Mutating a nanobody against IMP3

The target was the U3 small nucleolar ribonucleoprotein protein IMP3 from Ecdysozoa.

Target sequence: MVRKLKFHEKKLLKKVDFIAWEADNNLHEIKIMKKYHLKKREEYTLYNKISREIREVARKIKTLDQNDPFRTECSSKLLEKCYILGLIPTKWDLALVDKITASSFCRRRLPVMMVKTKMAENIKAATEFIEQGHVRIGPDLVKDPAFLVSRYLEDFITWVDTSAIRKHVLNYNDEVSLVFLLIVAKFR

Starting nanobody sequence: QVQLVESGGGLVQAGGTLKLSCAASGSISDFFEVAWYRQAPGKQRELVASIFSRGFTDYADSVKGRFTISKDNAENTLYLRMNSLKPEDTAVYYCKAEAARRGRRVEYWGQGTQVTVSS

Co-folded model of the target and the binder:
Amino acid sequence: MVRKLKFHEKKLLKKVDFIAWEADNNLHEIKIMKKYHLKKREEYTLYNKISREIREVARKIKTLDQNDPFRTECSSKLLEKCYILGLIPTKWDLALVDKITASSFCRRRLPVMMVKTKMAENIKAATEFIEQGHVRIGPDLVKDPAFLVSRYLEDFITWVDTSAIRKHVLNYNDEVSLVFLLIVAKFR
Amino acid sequence: QVQLVESGGGLVQAGGTLKLSCAASGSISDFFEVAWYRQAPGKQRELVASIFSRGFTDYADSVKGRFTISKDNAENTLYLRMNSLKPEDTAVYYCKAEAARRGRRVEYWGQGTQVTVSS
Repeated sequence: MVRKLKFHEKKLLKKVDFIAWEADNNLHEIKIMKKYHLKKREEYTLYNKISREIREVARKIKTLDQNDPFRTECSSKLLEKCYILGLIPTKWDLALVDKITASSFCRRRLPVMMVKTKMAENIKAATEFIEQGHVRIGPDLVKDPAFLVSRYLEDFITWVDTSAIRKHVLNYNDEVSLVFLLIVAKFR
Repeated sequence: QVQLVESGGGLVQAGGTLKLSCAASGSISDFFEVAWYRQAPGKQRELVASIFSRGFTDYADSVKGRFTISKDNAENTLYLRMNSLKPEDTAVYYCKAEAARRGRRVEYWGQGTQVTVSS
């Protein structure tokens, strides 16, 4: 390409560049979906949307005066919820929220947690165990591989035929519902 | 393919202490669960204590506060420290490990070590 481009040729080249950019984004999405065995693109899109919304809330909190008690309260609540969901490694540093991505949610999916705990060799095997009804979390049978495991639930993932020793599940519904409510309320 | 060998059993007076060991021929860090079971004469085998891959431990109500399960991944050894032993603790103690192999749950058992607590 060594000649001066005409207007319509520049416009076409811009469209070609845009197409390549879209293909690169789709490749990353496909890579993540394959890595974590996501069945639907909607799952990835949802995790990506929520991760962006959480990061946007964190950015708004950072614009508040550091001495403002309201900033401290909002920051503590956000960090606590992200920590309980397992999205950040500690609950003391608002900067960690900036690192939350769709992959952070994917790592909390039940089959991924089963592989991490050595219940299964790989995500495919773990997914099959879950769908076949062999896995419970505390007292509850779970057949949904998309189930997101909070930090409170990590130690209660077990087989259906295991004794009842690991039956306690605390704060399950409050953790998920409250995080979604905070995100939706802040961005409506 | 994975062998578990228990040791440390024996005869002890009530109120005494024993430490059981279970040596594994493979890496115990690859197991979801490693556990101690016991079987008294004429009774069914029962769970005594478990330690899971994440480090969570669980105990039968009858041994809580008296027994401590632990593992040493570097030595591939599971331990059971038994304090304040009672005659009711008399049993054969078995080491168990659970892993995922070839898409299945696989259990490995040791041959057991006898613990006898005299009054």

Every structure and every effect on binding reported here came from computation, not experiment.

1. The first mutant carried F52Y in CDR2 and A100P in CDR3. In the starting baseline, F52 rested against target R166, and A100 against target A120. Predicted affinity fell sharply. The mutant could not be placed reliably on the target, perhaps because proline restricted the CDR3 backbone or the added hydroxyl fitted poorly.

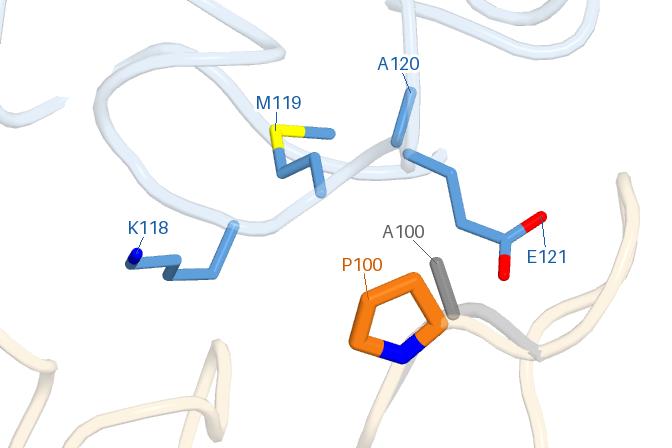
A100P beside target K118, M119, A120 and E121, with the old side chain gray, the new one orange and the target blue. Throughout, dashed lines are the polar contacts of just the one model drawn; the discussion ignores those that don't recur across predictions.

2. F32L changed a CDR1 ring lying against target T117, K118 and M119, while D58T changed a CDR2 contact with target I165. This mutant was thought to be far less able to bind. No dependable complex emerged; leucine may have covered its patch less well than the broader phenylalanine.

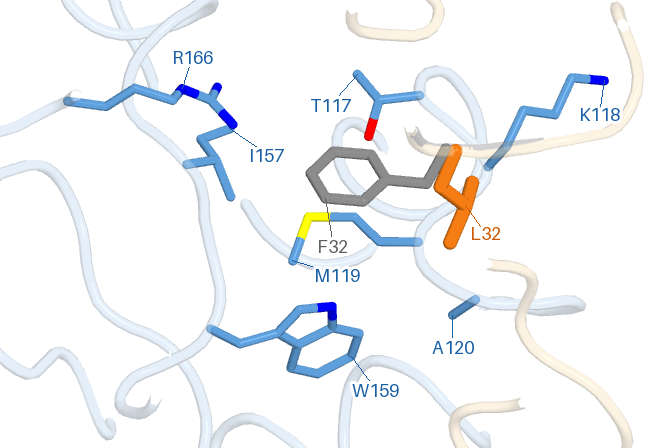
F32L among target residues including T117, K118, M119 and W159.

3. D30P altered a CDR1 residue that grazed target K118. Alongside it, R105S removed a CDR3 arginine that lay against target W159 and formed a salt bridge with target D161. Per the model, the pair probably impaired recognition severely. The binding geometry was unresolved, but serine would lack both the reach and the charge for arginine's contacts.

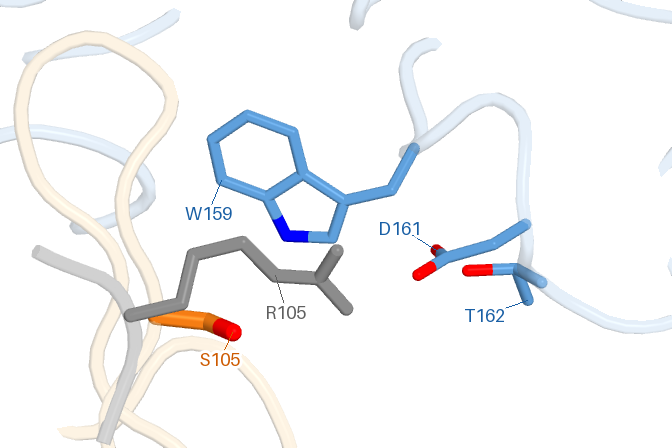
R105S near target W159, D161 and T162.

4. S53N, D58E and G103Y came together. Binder S53 had hydrogen-bonded to the backbone of target T117, D58 had touched target I165, and the G103 backbone had bonded to target E121. Versus the baseline, this mutant was probably a much weaker binder. It gave no trustworthy structure to explain why, and the starting design remained the baseline.

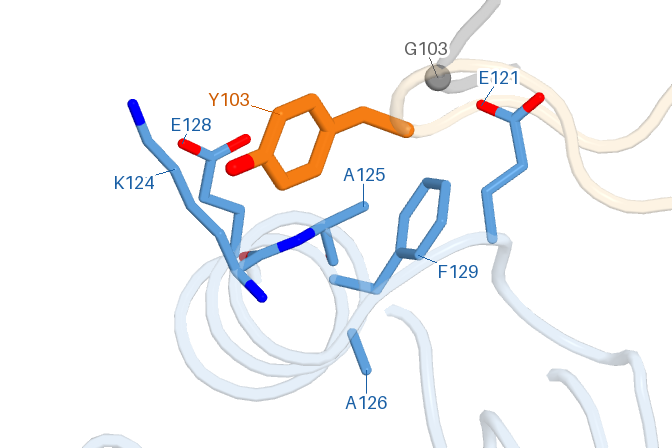
G103Y with target residues including E121, K124, A125 and E128.

5. G103Y was next paired with F56N, which replaced a CDR2 ring contacting target D155 and R166. The resulting nanobody was predicted to bind more tightly than the baseline. Y103 lay along target helix residues K124, A125 and E128, while N56 stayed against target D155. Neither N56 nor binder F52 reached target R166. The surface covered by tyrosine plausibly outweighed that loss, and a small polar amide may have suited the acidic neighbor. Both mutations were carried forward.

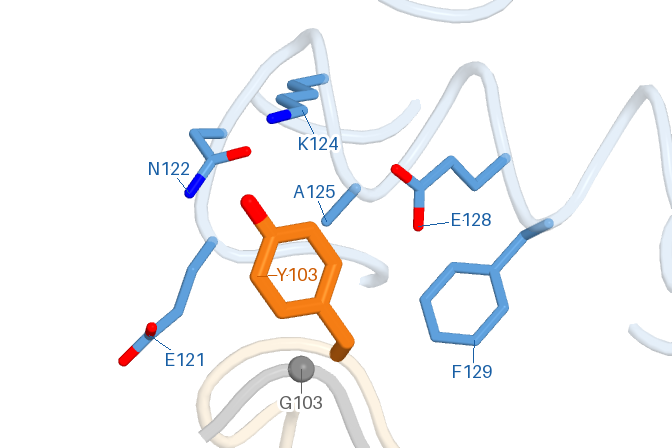
G103Y and the target stretch containing K124, A125, E128 and F129.

6. S53N and R102G changed two hydrogen-bonding residues: S53 bonded to the backbone of target T117, and R102, in CDR3, used its own backbone to bond to target E121. The result was a large loss of predicted affinity. No convincing arrangement was found, and the old contacts did not explain the loss, since glycine can make the same backbone bond.

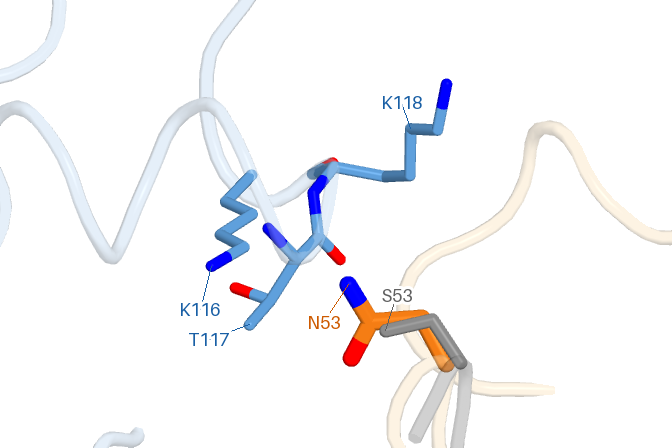
S53N beside target K116, T117 and K118.

7. F31L altered a slight CDR1 contact with target K118. Its partner, R54Y, replaced a CDR2 arginine that leaned on target T117 and E154 and formed salt bridges with target E154 and D155. The mutant was expected to be much less able to bind. Its placement was uncertain, but losing the positive charge facing two acidic residues was a likely cause.

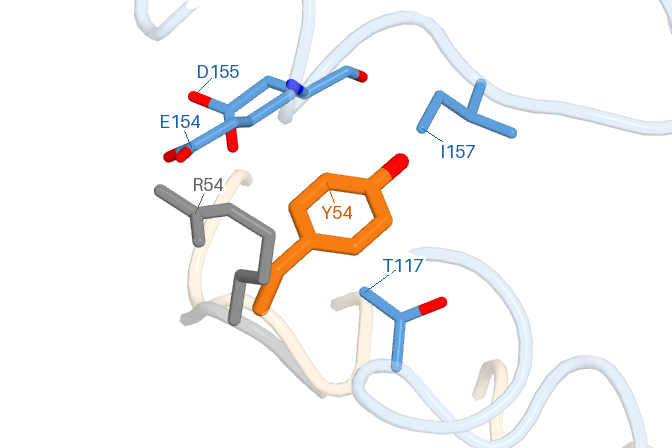
R54Y near target T117, E154, D155 and I157.

8. S53N was combined with D58E. Binder S53 still bonded to the backbone of target T117, while D58 only brushed target I165. Per the model, these mutations probably enhanced recognition. N53 sat against target T117 without the hydrogen bond, E58 had no lasting contact, and binder F32 lost its packing with target K118, so the contacts did not explain the gain. This mutant differed from mutant 4 only by F56N, suggesting that the other mutations depended on the residue at position 56. S53N and D58E joined the baseline.

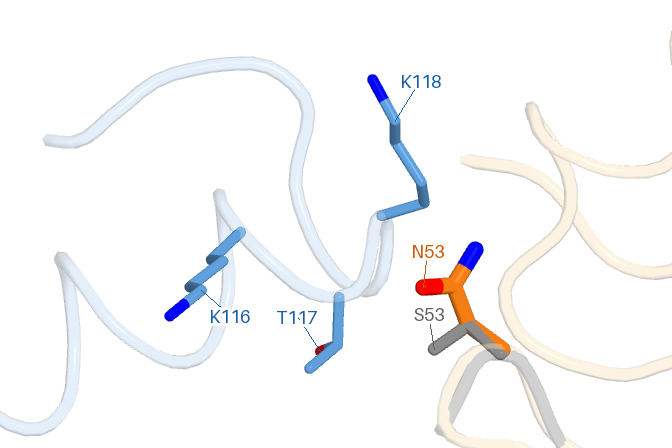
S53N shown with target K116, T117 and K118.

9. A100R and R102T changed CDR3, where A100 nestled against target A120 and E121 and the R102 backbone bonded to that glutamate. Against the baseline, the mutant was computed to be by far the weaker binder. It had no reliable bound structure. Together with the proline mutant, this hinted that position 100 suited a small, unconstraining residue, though neither mutation was tested alone.

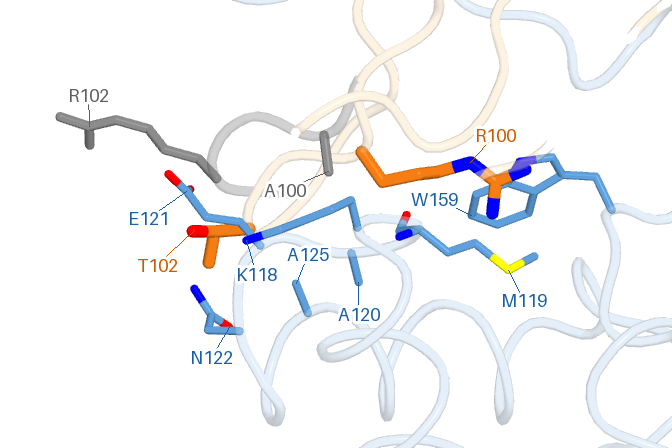
A100R and R102T near target residues including M119, A120 and E121.

10. Y59S replaced a CDR2 residue with no persistent target contact, and R102G removed the side chain from the residue whose backbone bonded to target E121. The resulting nanobody was modelled as a far looser binder. Its position on the target was unresolved. Y59 might have supported the nanobody's own structure, but the contacts offered no explanation.

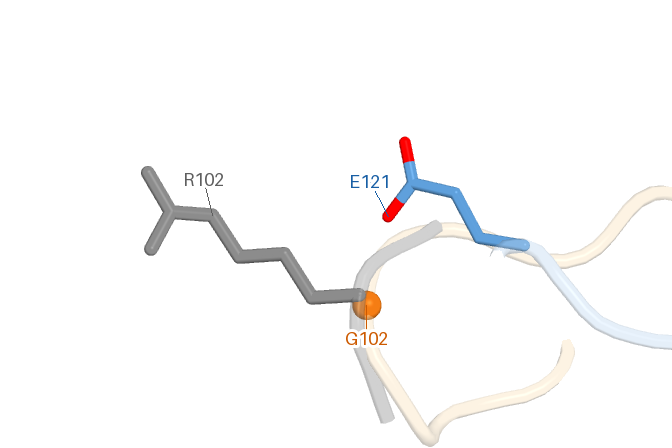
R102G beside target E121.

11. D30Y, N53S and N56R were made together. Binder D30 skimmed target K118, N53 touched target T117, and N56 both rested on target D155 and hydrogen-bonded to its backbone. Predicted affinity dropped steeply. No new contacts could be trusted; arginine, despite its complementary charge, may have been too long to reproduce asparagine's bond.

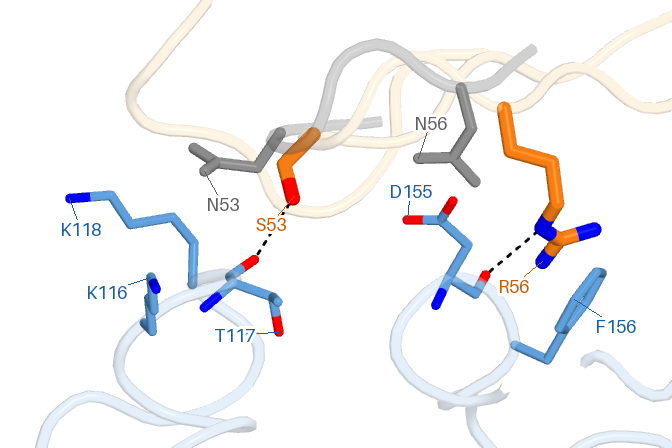
N56R and N53S with target residues including T117, D155 and F156.

12. F32G, R101K and R102S altered the ring against target T117 and M119, a marginal contact with target E121, and the residue backbone-bonded to that glutamate, respectively. These mutations were thought to leave the nanobody far less able to bind. No clear binding mode appeared. Deleting the ring plausibly left a gap in the interface.

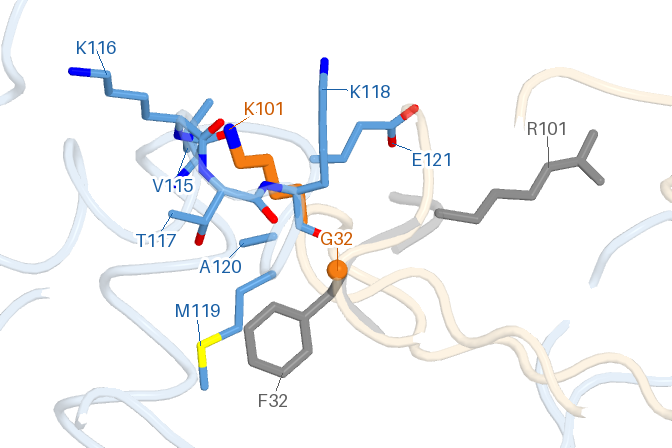
F32G and R101K along target V115 through E121.

13. R54L removed the arginine paired with target E154 and D155, and Y103F removed the hydroxyl from the ring against target K124, A125 and E128. According to the model, recognition probably suffered greatly. The complex was too uncertain to interpret. As with R54Y, lost salt bridges were a reasonable suspect, leaving the hydroxyl's importance unknown.

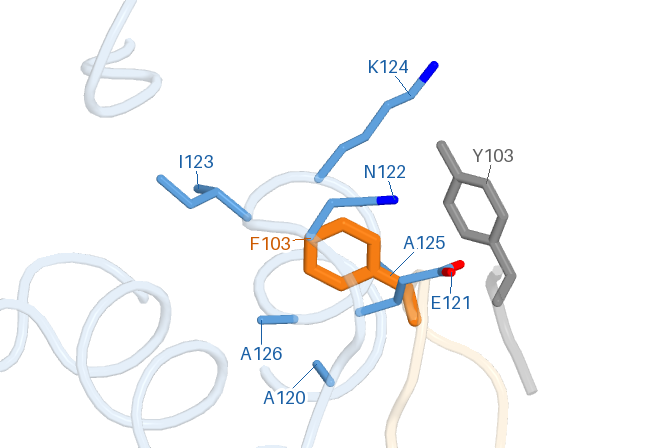
Y103F beside target A120 through A126.

14. N56R, R102G and Y103G changed residues that met target D155, target E121 and the target helix around A125, respectively. Compared with the baseline, this was predicted to be a much weaker binder. It found no dependable fit. Beyond any cost at position 56, adjacent glycines may have loosened CDR3 while giving up the tyrosine's packing.

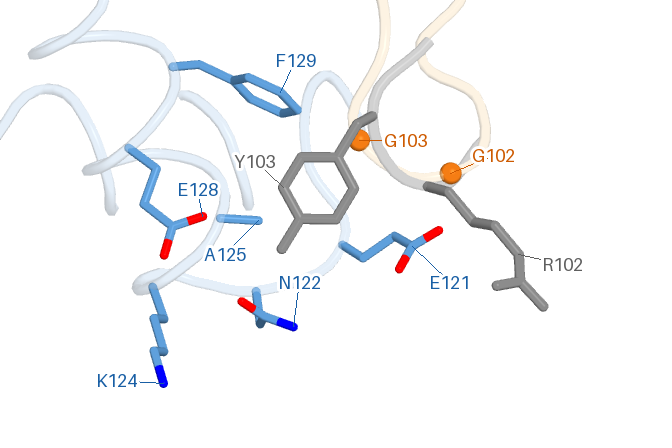
Y103G and R102G near target residues including E121, K124, A125 and E128.

15. F32Y came with R104L and R105V. Binder F32 lay against target T117 and M119, R104 grazed target F129, and R105 rested on target W159. The resulting mutant was expected to bind far more loosely. Its contacts could not be established. A hydroxyl may have crowded position 32, or valine, like serine earlier, may have been too short at 105.

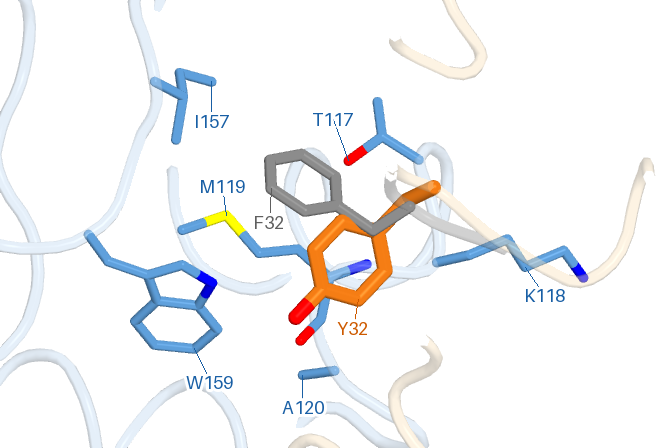
F32Y among target residues including T117, M119, I157 and W159.

16. N56D, R101S and R104K altered the hydrogen-bonding partner of target D155 and two light contacts with target E121 and F129. Computed affinity showed a large loss. No credible complex resulted, possibly because the new aspartate was repelled by target D155.

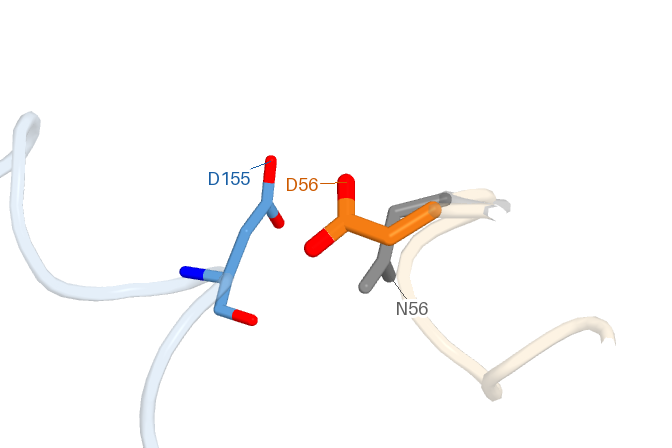
N56D beside target D155.

17. E33I and V34M changed CDR1 residues with no stable target contact, and R102G again changed the residue backbone-bonded to target E121. Per the model, the combination probably enhanced recognition. G102 kept the bond, which therefore did not require arginine. I33 and M34 made no steady contact, but binder D30 gained a salt bridge with target K118, and F32 gained packing with target K118 and T158. The mutations may have repositioned CDR1 indirectly, though none could be credited alone. All three were kept.

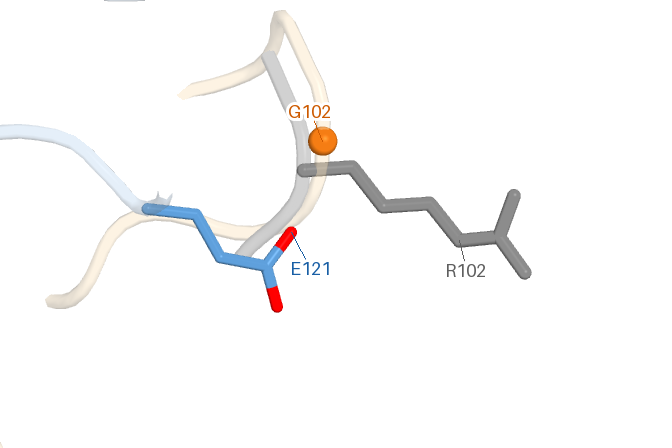
R102G shown with target E121.

Mutant 17 was the best design overall, carrying E33I, V34M, S53N, F56N, D58E, R102G and G103Y. It was predicted to bind far better than the start, with moderate confidence in its modelled interface.

Final sequence: QVQLVESGGGLVQAGGTLKLSCAASGSISDFFIMAWYRQAPGKQRELVASIFNRGNTEYADSVKGRFTISKDNAENTLYLRMNSLKPEDTAVYYCKAEAARGYRRVEYWGQGTQVTVSS

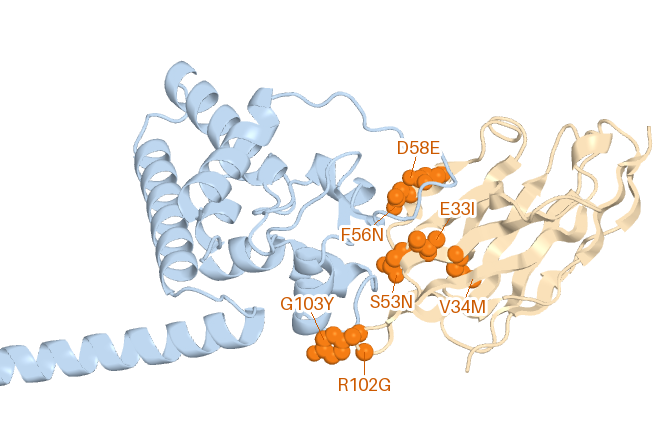
The whole final complex, with the target pale blue, the nanobody pale orange and side chains differing from the start as orange spheres.

The predictions favored an interface shared by all three binder loops. In CDR1, they favored phenylalanine at 32 against target T117, K118, M119, T158 and W159, with an acid at 30 facing target K118. In CDR2, they favored arginine at 54 for target E154 and D155, and a small neutral amide at 56 for the latter's backbone. Binder N53 and E58 added packing with target T117 and I165 in the final model. In CDR3, they favored alanine at 100 against target A120, a backbone bond from 102 to target E121, tyrosine at 103 along the target helix, and arginine at 105 reaching target W159 and D161.

The predictions disfavored mutants that replaced binder F32, removed the charge at 54 or 105, put a charge at 56, or enlarged A100. These lessons remained inferences, because mutations came in groups. Context also mattered: S53N, D58E, R102G and G103Y each appeared in both predicted losses and predicted gains, so one poor combination was weak grounds for abandoning a mutation.